# Substitutions in a minibinder against a Planctomycetia carboxypeptidase regulatory-like domain

The target was a carboxypeptidase regulatory-like domain-containing protein from Planctomycetia, possibly represented by a single domain. Its binding site combined strands and loops bearing several aromatic side chains, faced mainly by the sheet of a 72-residue minibinder.

Target sequence: MSRRRLLCFVGLAILSSGLGCTANEHQYYAKPTTKVTGTVTVDGQPPGSPIVIECHPEGGLDAEHPSITQALTTPEGTFAFSTYEEGDGIPAGKYQITFFWGKFNPVSASFVGPDKLKNRYAKPDKTPITLDVSGDQPIDMGVIALTTK

Starting binder sequence: DPEREEREYEVESADRRWRIRLNPRAGERALRYALRPADRLSASAAPHTFDVFYLDDDGVPRMARARVERID

A model of the two together, with the target as the first chain:
Amino acid sequence: MSRRRLLCFVGLAILSSGLGCTANEHQYYAKPTTKVTGTVTVDGQPPGSPIVIECHPEGGLDAEHPSITQALTTPEGTFAFSTYEEGDGIPAGKYQITFFWGKFNPVSASFVGPDKLKNRYAKPDKTPITLDVSGDQPIDMGVIALTTK
Amino acid sequence: DPEREEREYEVESADRRWRIRLNPRAGERALRYALRPADRLSASAAPHTFDVFYLDDDGVPRMARARVERID
Repeated sequence: MSRRRLLCFVGLAILSSGLGCTANEHQYYAKPTTKVTGTVTVDGQPPGSPIVIECHPEGGLDAEHPSITQALTTPEGTFAFSTYEEGDGIPAGKYQITFFWGKFNPVSASFVGPDKLKNRYAKPDKTPITLDVSGDQPIDMGVIALTTK
Repeated sequence: DPEREEREYEVESADRRWRIRLNPRAGERALRYALRPADRLSASAAPHTFDVFYLDDDGVPRMARARVERID
């Protein structure tokens, strides 16, 4: 029963999601996912500012339905991965996990360097952090202790 | 209004038309920051999901997940 007026990108959204009396929303592709959470520390301390965490699937992205699995840490270092819906976790597979500790640039809407982790965990082929998602039980990765040394 | 589930938007970027479904907590604020003309969508090479970063009213960076598909 919800309707929205959406002003489009050129200062005007033309359509709202859903229809007045009947709504047929578009169904987006989603694989099954496993919830995955954890906590990051840096040199034994909470990071205090956001670290971008990304899962890099072994064997590459799904060519037909590419997706991005990311999380952003809280100041306390906690995180939960999202792929298709907020907090839904990660599809089954094996992953290298990268960490980037930059500064948010609102003009580019991205986190930019320099990486306060000194690029120690920034590349899939260099990060020592991996994850194998093979069951349907939620995964708590525990404390992931990163270092700047 | 049960947390204003995701809403759909149609935008033009990189000379293509896109349908984007986004968590309303990110709202138009995230769209303004994350979907600036052409840069993010064209660089993403048509991913079906996309994470949108923005600053909330308190200056805290947040992440919202977008579902994206090309419609042309």

All structures and outcomes were computed, and none was measured. Each mutant was made from, and compared with, the best design up to that point, termed the incumbent.

## Helix 1 and strand 3

Tyr33→Ala removed a ring on binder helix 1 that had rested against target Ala109. The prediction was a better binder, and this mutant became the incumbent. Alanine only grazed target Ser108 and Ala109, but the binder shifted, its Arg36 hydrogen-bonding to the target Ser108 backbone and its Pro47 meeting target Tyr28. The bulky ring may have obstructed this arrangement.

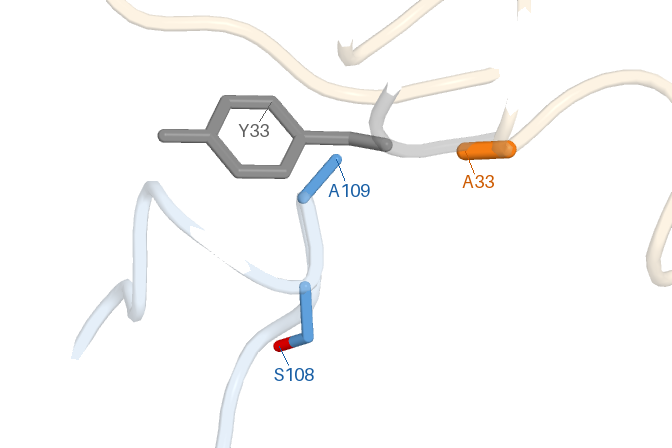
Tyr33→Ala near target Ser108 and Ala109, with the old side chain gray, the new one orange and target residues blue. Here and below, any dashes link polar atoms that lie close in one sampled model; the text goes by what most predictions agree on, which may be fewer bonds.

Thr49→Tyr enlarged a strand 3 residue that had touched target Tyr84. As a result, predicted affinity was lost. Tyrosine contacted target Ser67 and Tyr84 and formed hydrogen bonds with the target backbone at Tyr29 and Ile68. However, binder Pro61 left target Phe111, suggesting that accommodating the ring disturbed packing elsewhere.

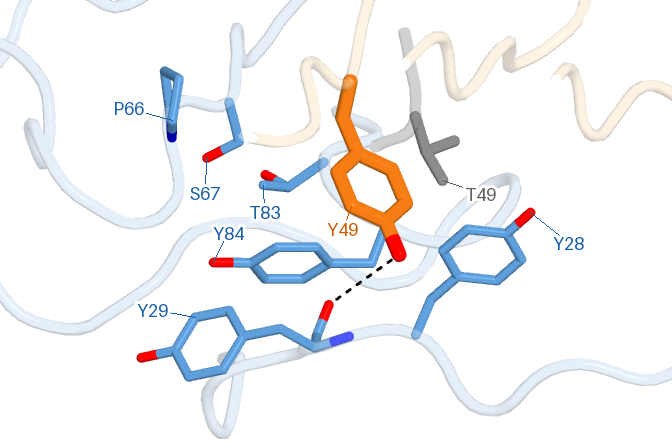
Thr49→Tyr among target Tyr29, Ser67 and Tyr84.

Asp51→Pro replaced a strand 3 carboxylate that had only skimmed target Gln70 and Ser82. Predicted affinity stood far above that of the incumbent, and the substitution was retained. Proline lay against target Ile68 and Gln70, and binder Pro37 also reached that isoleucine. Removing a charge that lacked a partner plausibly made this surface easier to bury.

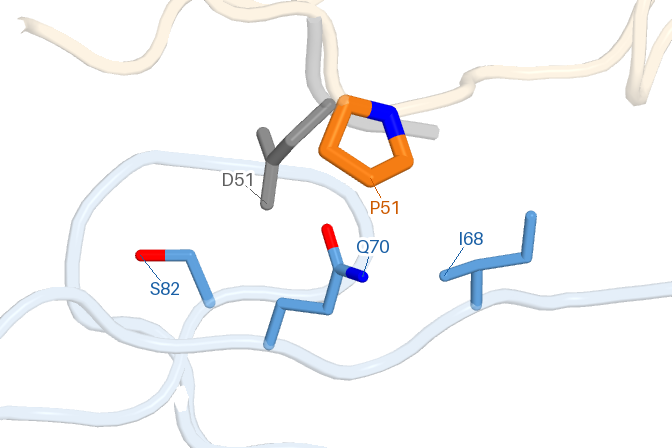
Asp51→Pro beside target Ile68, Gln70 and Ser82.

Pro37→Gln altered that helix 1 contact with target Ile68. The mutant was expected to bind about as tightly and was not adopted. Glutamine scarcely reached the isoleucine, but binder Leu41 moved against it, perhaps compensating.

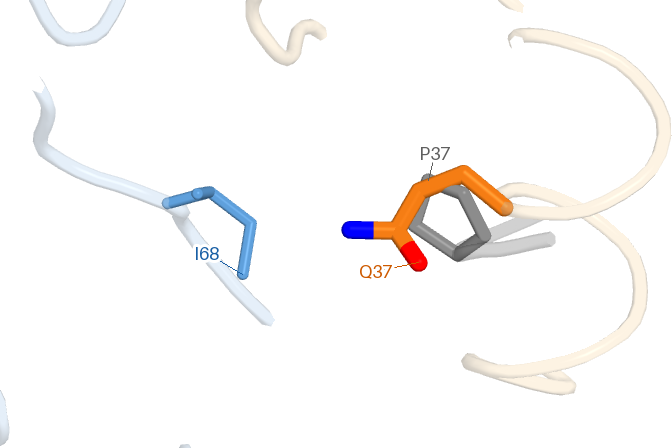
Pro37→Gln near target Ile68.

## Strand 4, helix 1 and their surroundings

Pro61→Leu changed a strand 4 residue nestled among target Pro50, Phe104 and Phe111. The prediction was a far worse binder. Leucine kept these partners and added target Leu72, but the pose moved and binder Arg65 lost its salt bridge to target Glu86. This hydrophobic patch may suit a compact ring better than a larger, branched chain.

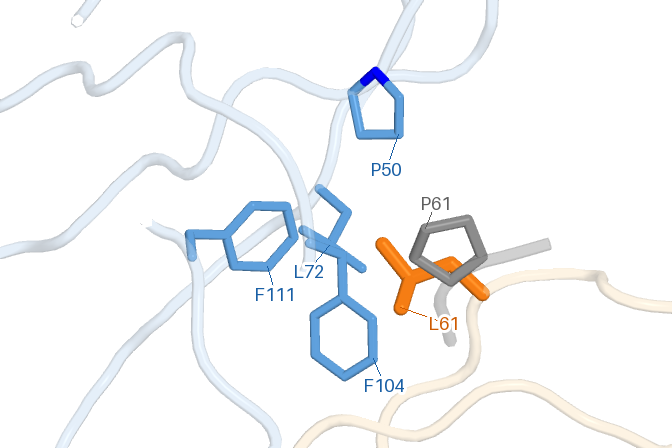
Pro61→Leu among target Pro50, Leu72, Phe104 and Phe111.

Arg40→Val shortened a helix 1 side chain that had leaned on target Pro66. The result was a large loss of predicted affinity. Valine made no lasting target contact, and both the hydrogen bond of binder Arg36 and the salt bridge of binder Arg65 disappeared. Valine was probably too short to reach the target loop, and its β-branching also suits helices poorly.

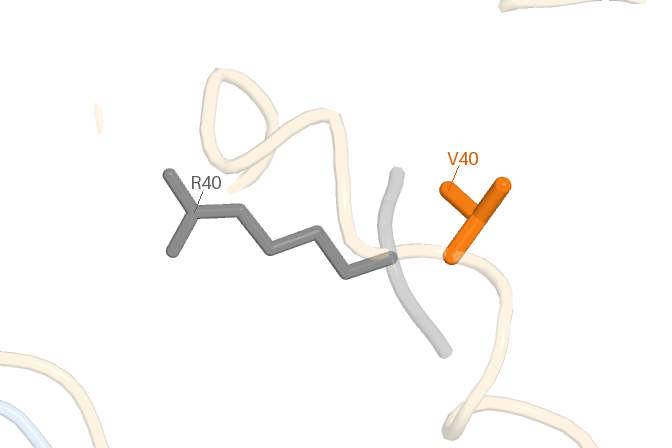
Arg40→Val, with no target residue close enough to draw.

Arg40→Tyr + Arg67→Ser changed the same helix position together with a strand 4 arginine that had touched target Tyr28, hydrogen-bonded to the target Tyr84 backbone and paired with target Glu85. Computed affinity stood far below the incumbent's. Tyrosine found no stable partner, and serine retained only target Tyr28. Either loss could have contributed.

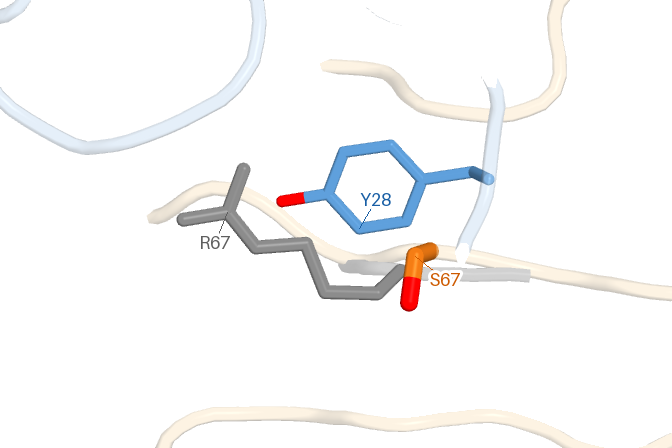
Arg67→Ser beside target Tyr28.

Arg67→Trp exchanged only the arginine that engaged target Tyr28, Tyr84 and Glu85. With it, the binder was expected to bind less tightly. The indole touched both tyrosines but made neither polar interaction, and binder Pro37, Leu41 and His48 lost contacts along the target's His65–Ile68 loop. Its bulk may have levered the binder away from that loop.

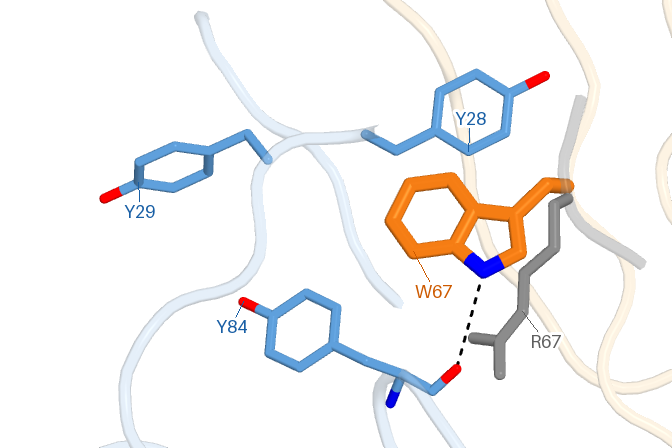
Arg67→Trp near target Tyr28, Tyr29 and Tyr84.

Glu3→Arg + Phe50→Leu altered a loop residue without a regular target partner and a strand 3 ring lying on target Pro66 and Ile68. The change was predicted to be neutral and was not kept. Leucine held only the isoleucine, while binder Ala45 took up contact with target Pro66, possibly offsetting the smaller side chain.

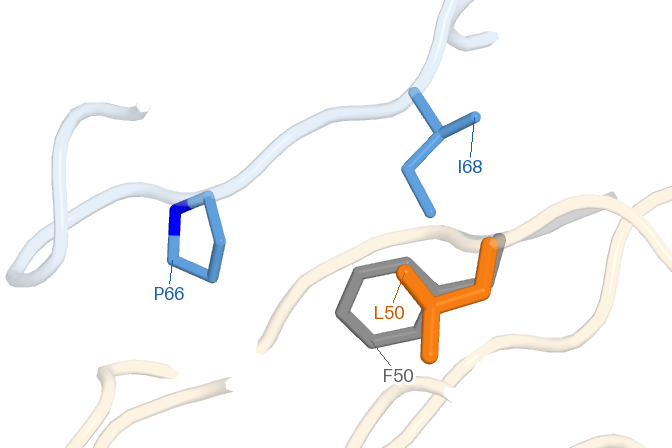
Phe50→Leu beside target Pro66 and Ile68.

Arg36→Lys preserved the charge of the helix 1 residue that hydrogen-bonded to the target Ser108 backbone. Predicted affinity fell as a result. Lysine made no persistent contact, suggesting that the reach and hydrogen-bonding geometry of the guanidinium group mattered more than charge alone.

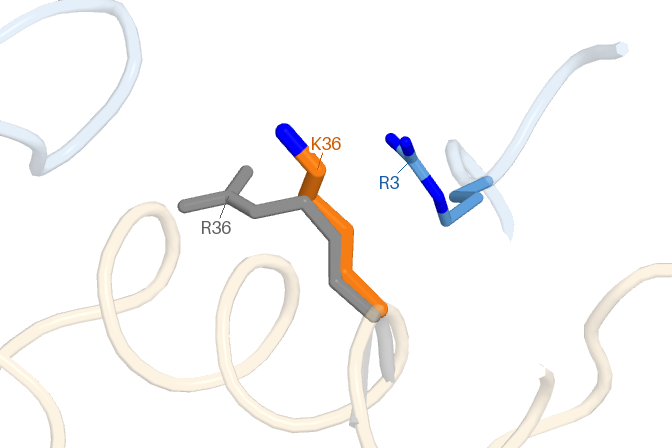
Arg36→Lys, shown with target Arg3.

Arg40→Met + Arg67→Ile made two positions hydrophobic, the first having touched target Pro66 and the second target Tyr28, Tyr84 and Glu85. Modelled affinity stood above the incumbent's, and both substitutions were carried forward. Methionine spanned target Leu61, Pro66 and Ile68, while isoleucine retained target Tyr28. Binder Arg65 gave up its salt bridge and hydrogen-bonded to target Tyr28 and the target Tyr84 backbone. A long, flexible, nonpolar chain plausibly fitted the loop better than arginine, valine or tyrosine, although neither substitution was tested alone.

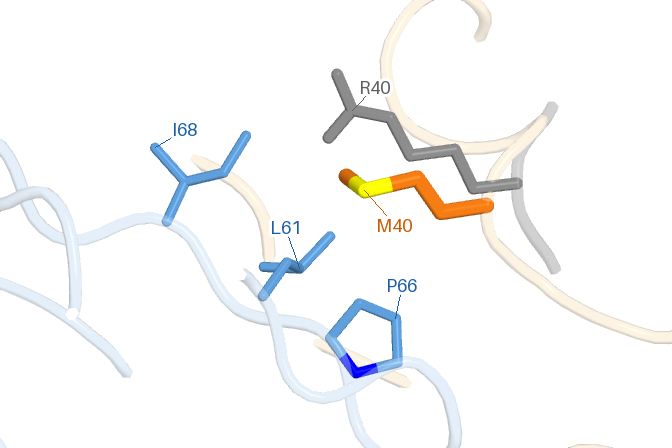
Arg40→Met among target Leu61, Pro66 and Ile68.

## Strand 1 and the loop before strand 3

Val11→Tyr enlarged a strand 1 residue that had no sustained target contact. The prediction was a far worse binder. Tyrosine likewise found no partner, but binder Phe50 left target Pro66 and binder Arg65 lost its bond to the target Tyr84 backbone. Contacts at the substituted position did not explain the result.

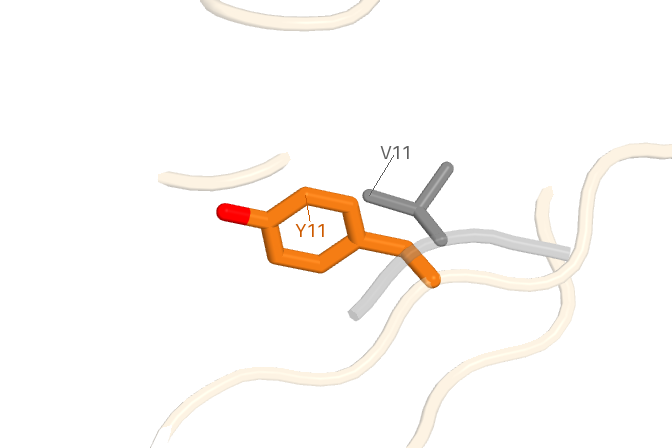
Val11→Tyr, with no target residue near enough to show.

Pro47→Tyr replaced a loop residue that had rested on target Gln27 and Tyr28 and shared a backbone hydrogen bond with target Tyr29. As a result, much predicted affinity was lost. Tyrosine contacted target Tyr28, Tyr29, His65 and Tyr84, but binder Met40 and Leu41 both left target Pro66. The new local packing apparently could not make up for their displacement.

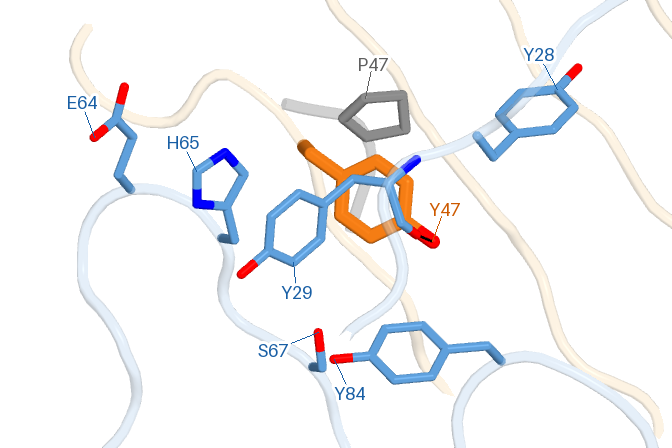
Pro47→Tyr among target Tyr28, Tyr29, Glu64, His65 and Tyr84.

Pro47→Asp placed a small, charged residue where proline had met target Gln27, Tyr28 and Tyr29. Predicted affinity stood far below the incumbent's. Aspartate touched target Tyr29 and hydrogen-bonded to target His65, yet binder Met40 and Leu41 again lost packing. Bulk alone therefore seemed an unlikely explanation.

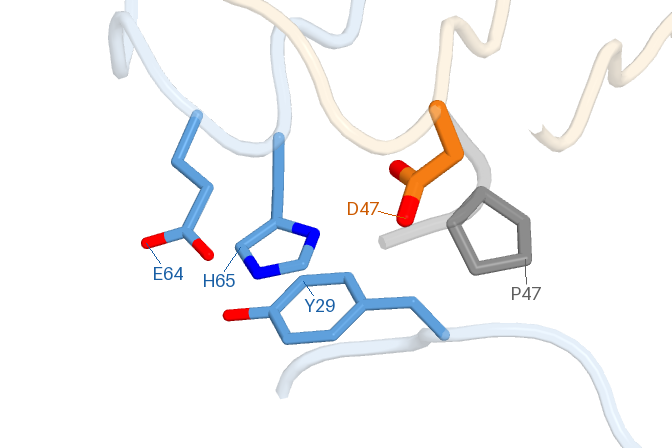
Pro47→Asp near target Tyr29, Glu64 and His65.

Glu12→Val + Pro47→Val changed a strand 1 residue lacking stable target contacts and the same proline beside target Gln27–Tyr29. The mutant was expected to bind much less tightly. Binder Val12 remained unengaged, binder Val47 touched only target His65, and the same Met40 and Leu41 contacts were lost. Hydrophobicity apparently could not replace proline's backbone constraint, although the strand 1 substitution may have contributed.

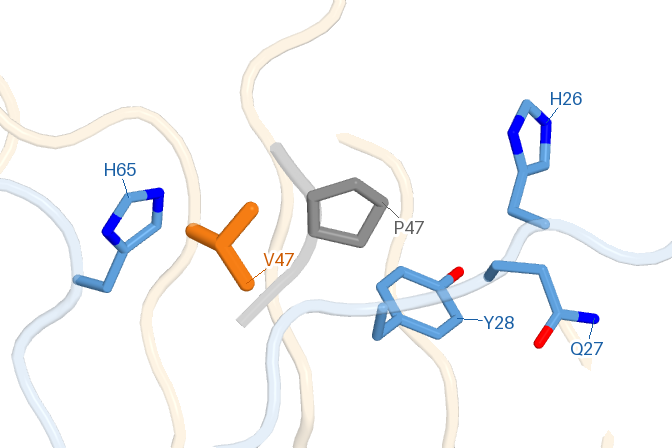
Pro47→Val near target His26, Gln27, Tyr28 and His65.

## The sheet face and its adjoining loop

Pro61→Ile put a β-branched residue at the strand 4 contact with target Pro50, Phe104 and Phe111. The prediction was a much poorer binder. Isoleucine kept the same partners, so the contacts offered no explanation. Together with the leucine mutant, this suggested a need for proline's shape or restricted backbone.

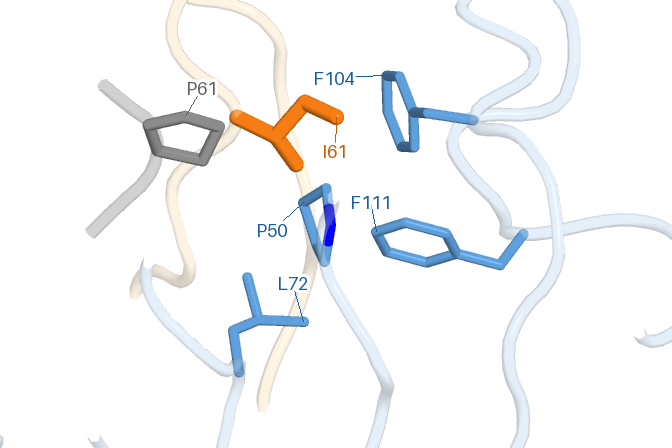
Pro61→Ile among target Pro50, Leu72, Phe104 and Phe111.

Thr49→Val + Phe53→Ile altered strand 3, where threonine had touched target Tyr84 and phenylalanine target Leu72, Phe104 and Phe111. Computed affinity dropped sharply as a result. Both positions kept their partners and valine added target Tyr28, but binder Met40 left target Leu61 and Pro66. Loss of the hydroxyl or of aromatic packing could have moved the binder; the two were not separated.

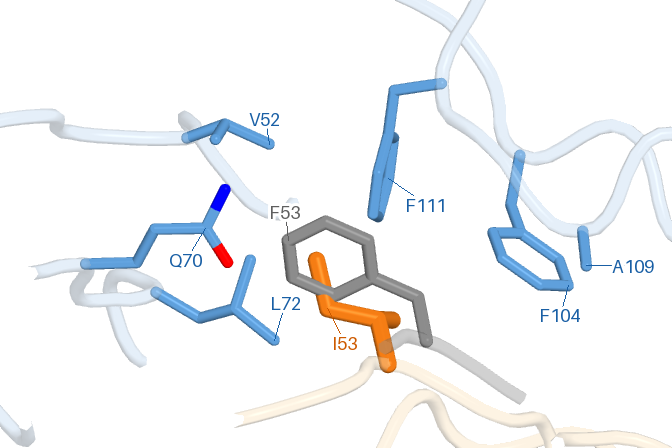
Phe53→Ile facing target Leu72, Phe104 and Phe111.

Glu12→Trp + Pro47→Gln replaced the unengaged strand 1 glutamate and the proline adjoining target Gln27–Tyr29. Modelled affinity stood far below the incumbent's. Tryptophan found no lasting partner, while glutamine touched target Tyr28 and Tyr29 and shared a backbone hydrogen bond with target Glu64. Binder Met40 and Leu41 lost packing, as with every replacement of this proline, implicating the loop without excluding an effect of tryptophan.

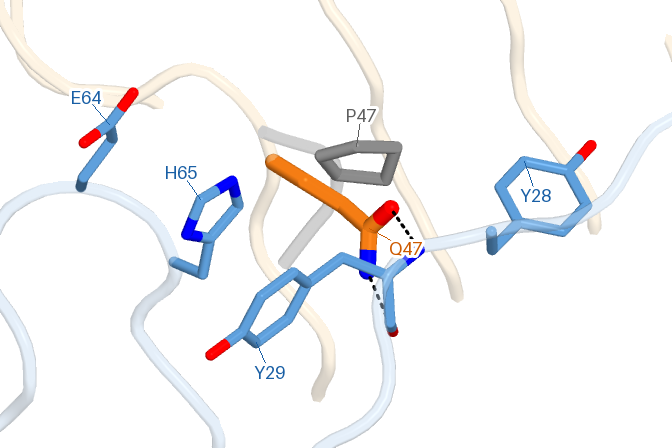
Pro47→Gln near target Tyr28, Tyr29, Glu64 and His65.

Arg7→Ser + Pro51→His changed a strand 1 residue without a consistent target partner and the strand 3 proline lying on target Ile68 and Gln70. The mutant was expected to bind about as tightly, and the incumbent stayed. Serine remained unengaged, while histidine turned to target Ser82 and Thr83. Unless the substitutions offset each other, the earlier gain at binder position 51 probably owed more to removing aspartate than to proline itself.

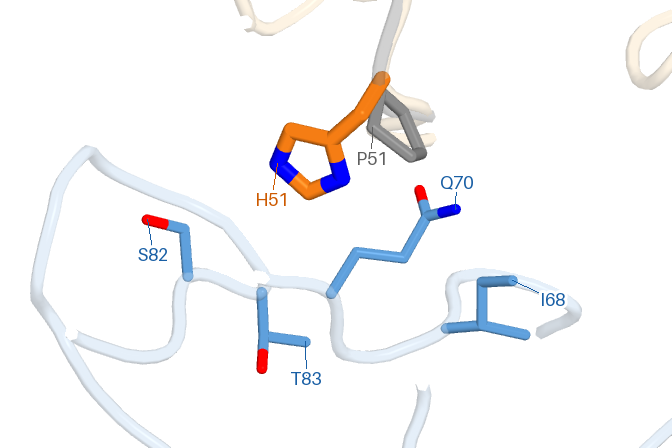
Pro51→His among target Ile68, Gln70, Ser82 and Thr83.

## The interface as a whole

The best design carried Tyr33→Ala + Arg40→Met + Asp51→Pro + Arg67→Ile. It was predicted to bind far better than the starting design, and its interface was modelled with confidence.

Final binder sequence: DPEREEREYEVESADRRWRIRLNPRAGERALRAALRPADMLSASAAPHTFPVFYLDDDGVPRMARAIVERID

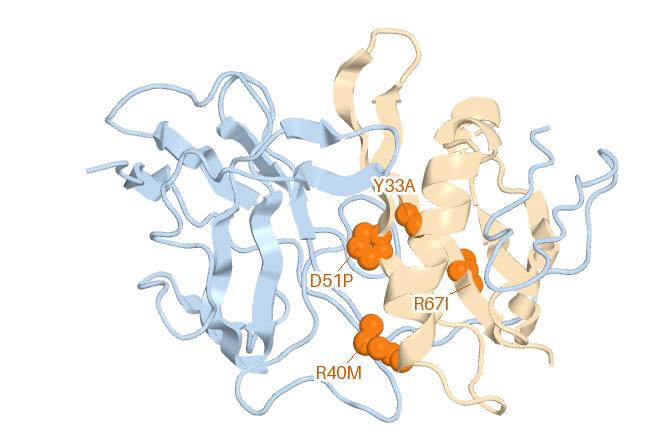
The final complex, with the target pale blue, the binder pale orange and side chains that differ from the start as orange spheres.

The predictions favored a binder that covered several target patches at once. At target Leu61, Pro66 and Ile68, they favored a long, flexible, nonpolar residue at binder position 40, tested together with isoleucine at position 67 against target Tyr28. Proline was preferred at binder position 47, beside target Gln27–Tyr29, and at position 61, against target Pro50, Phe104 and Phe111. Binder Phe53 shared those aromatic partners, although the need for its ring was not isolated. Near target Ser108, the preference was for a small residue at binder position 33 and arginine at position 36. Binder position 51 accepted proline or histidine, and positions 37 and 50 tolerated some change.

The predictions disfavored aspartate at binder position 51, large aromatic residues at positions 11, 33, 49 and 67, valine at position 40, lysine at position 36, and every tested replacement of binder Pro47 or Pro61. Extra contacts at one position generally brought no predicted benefit when the binder lost its packing on another patch.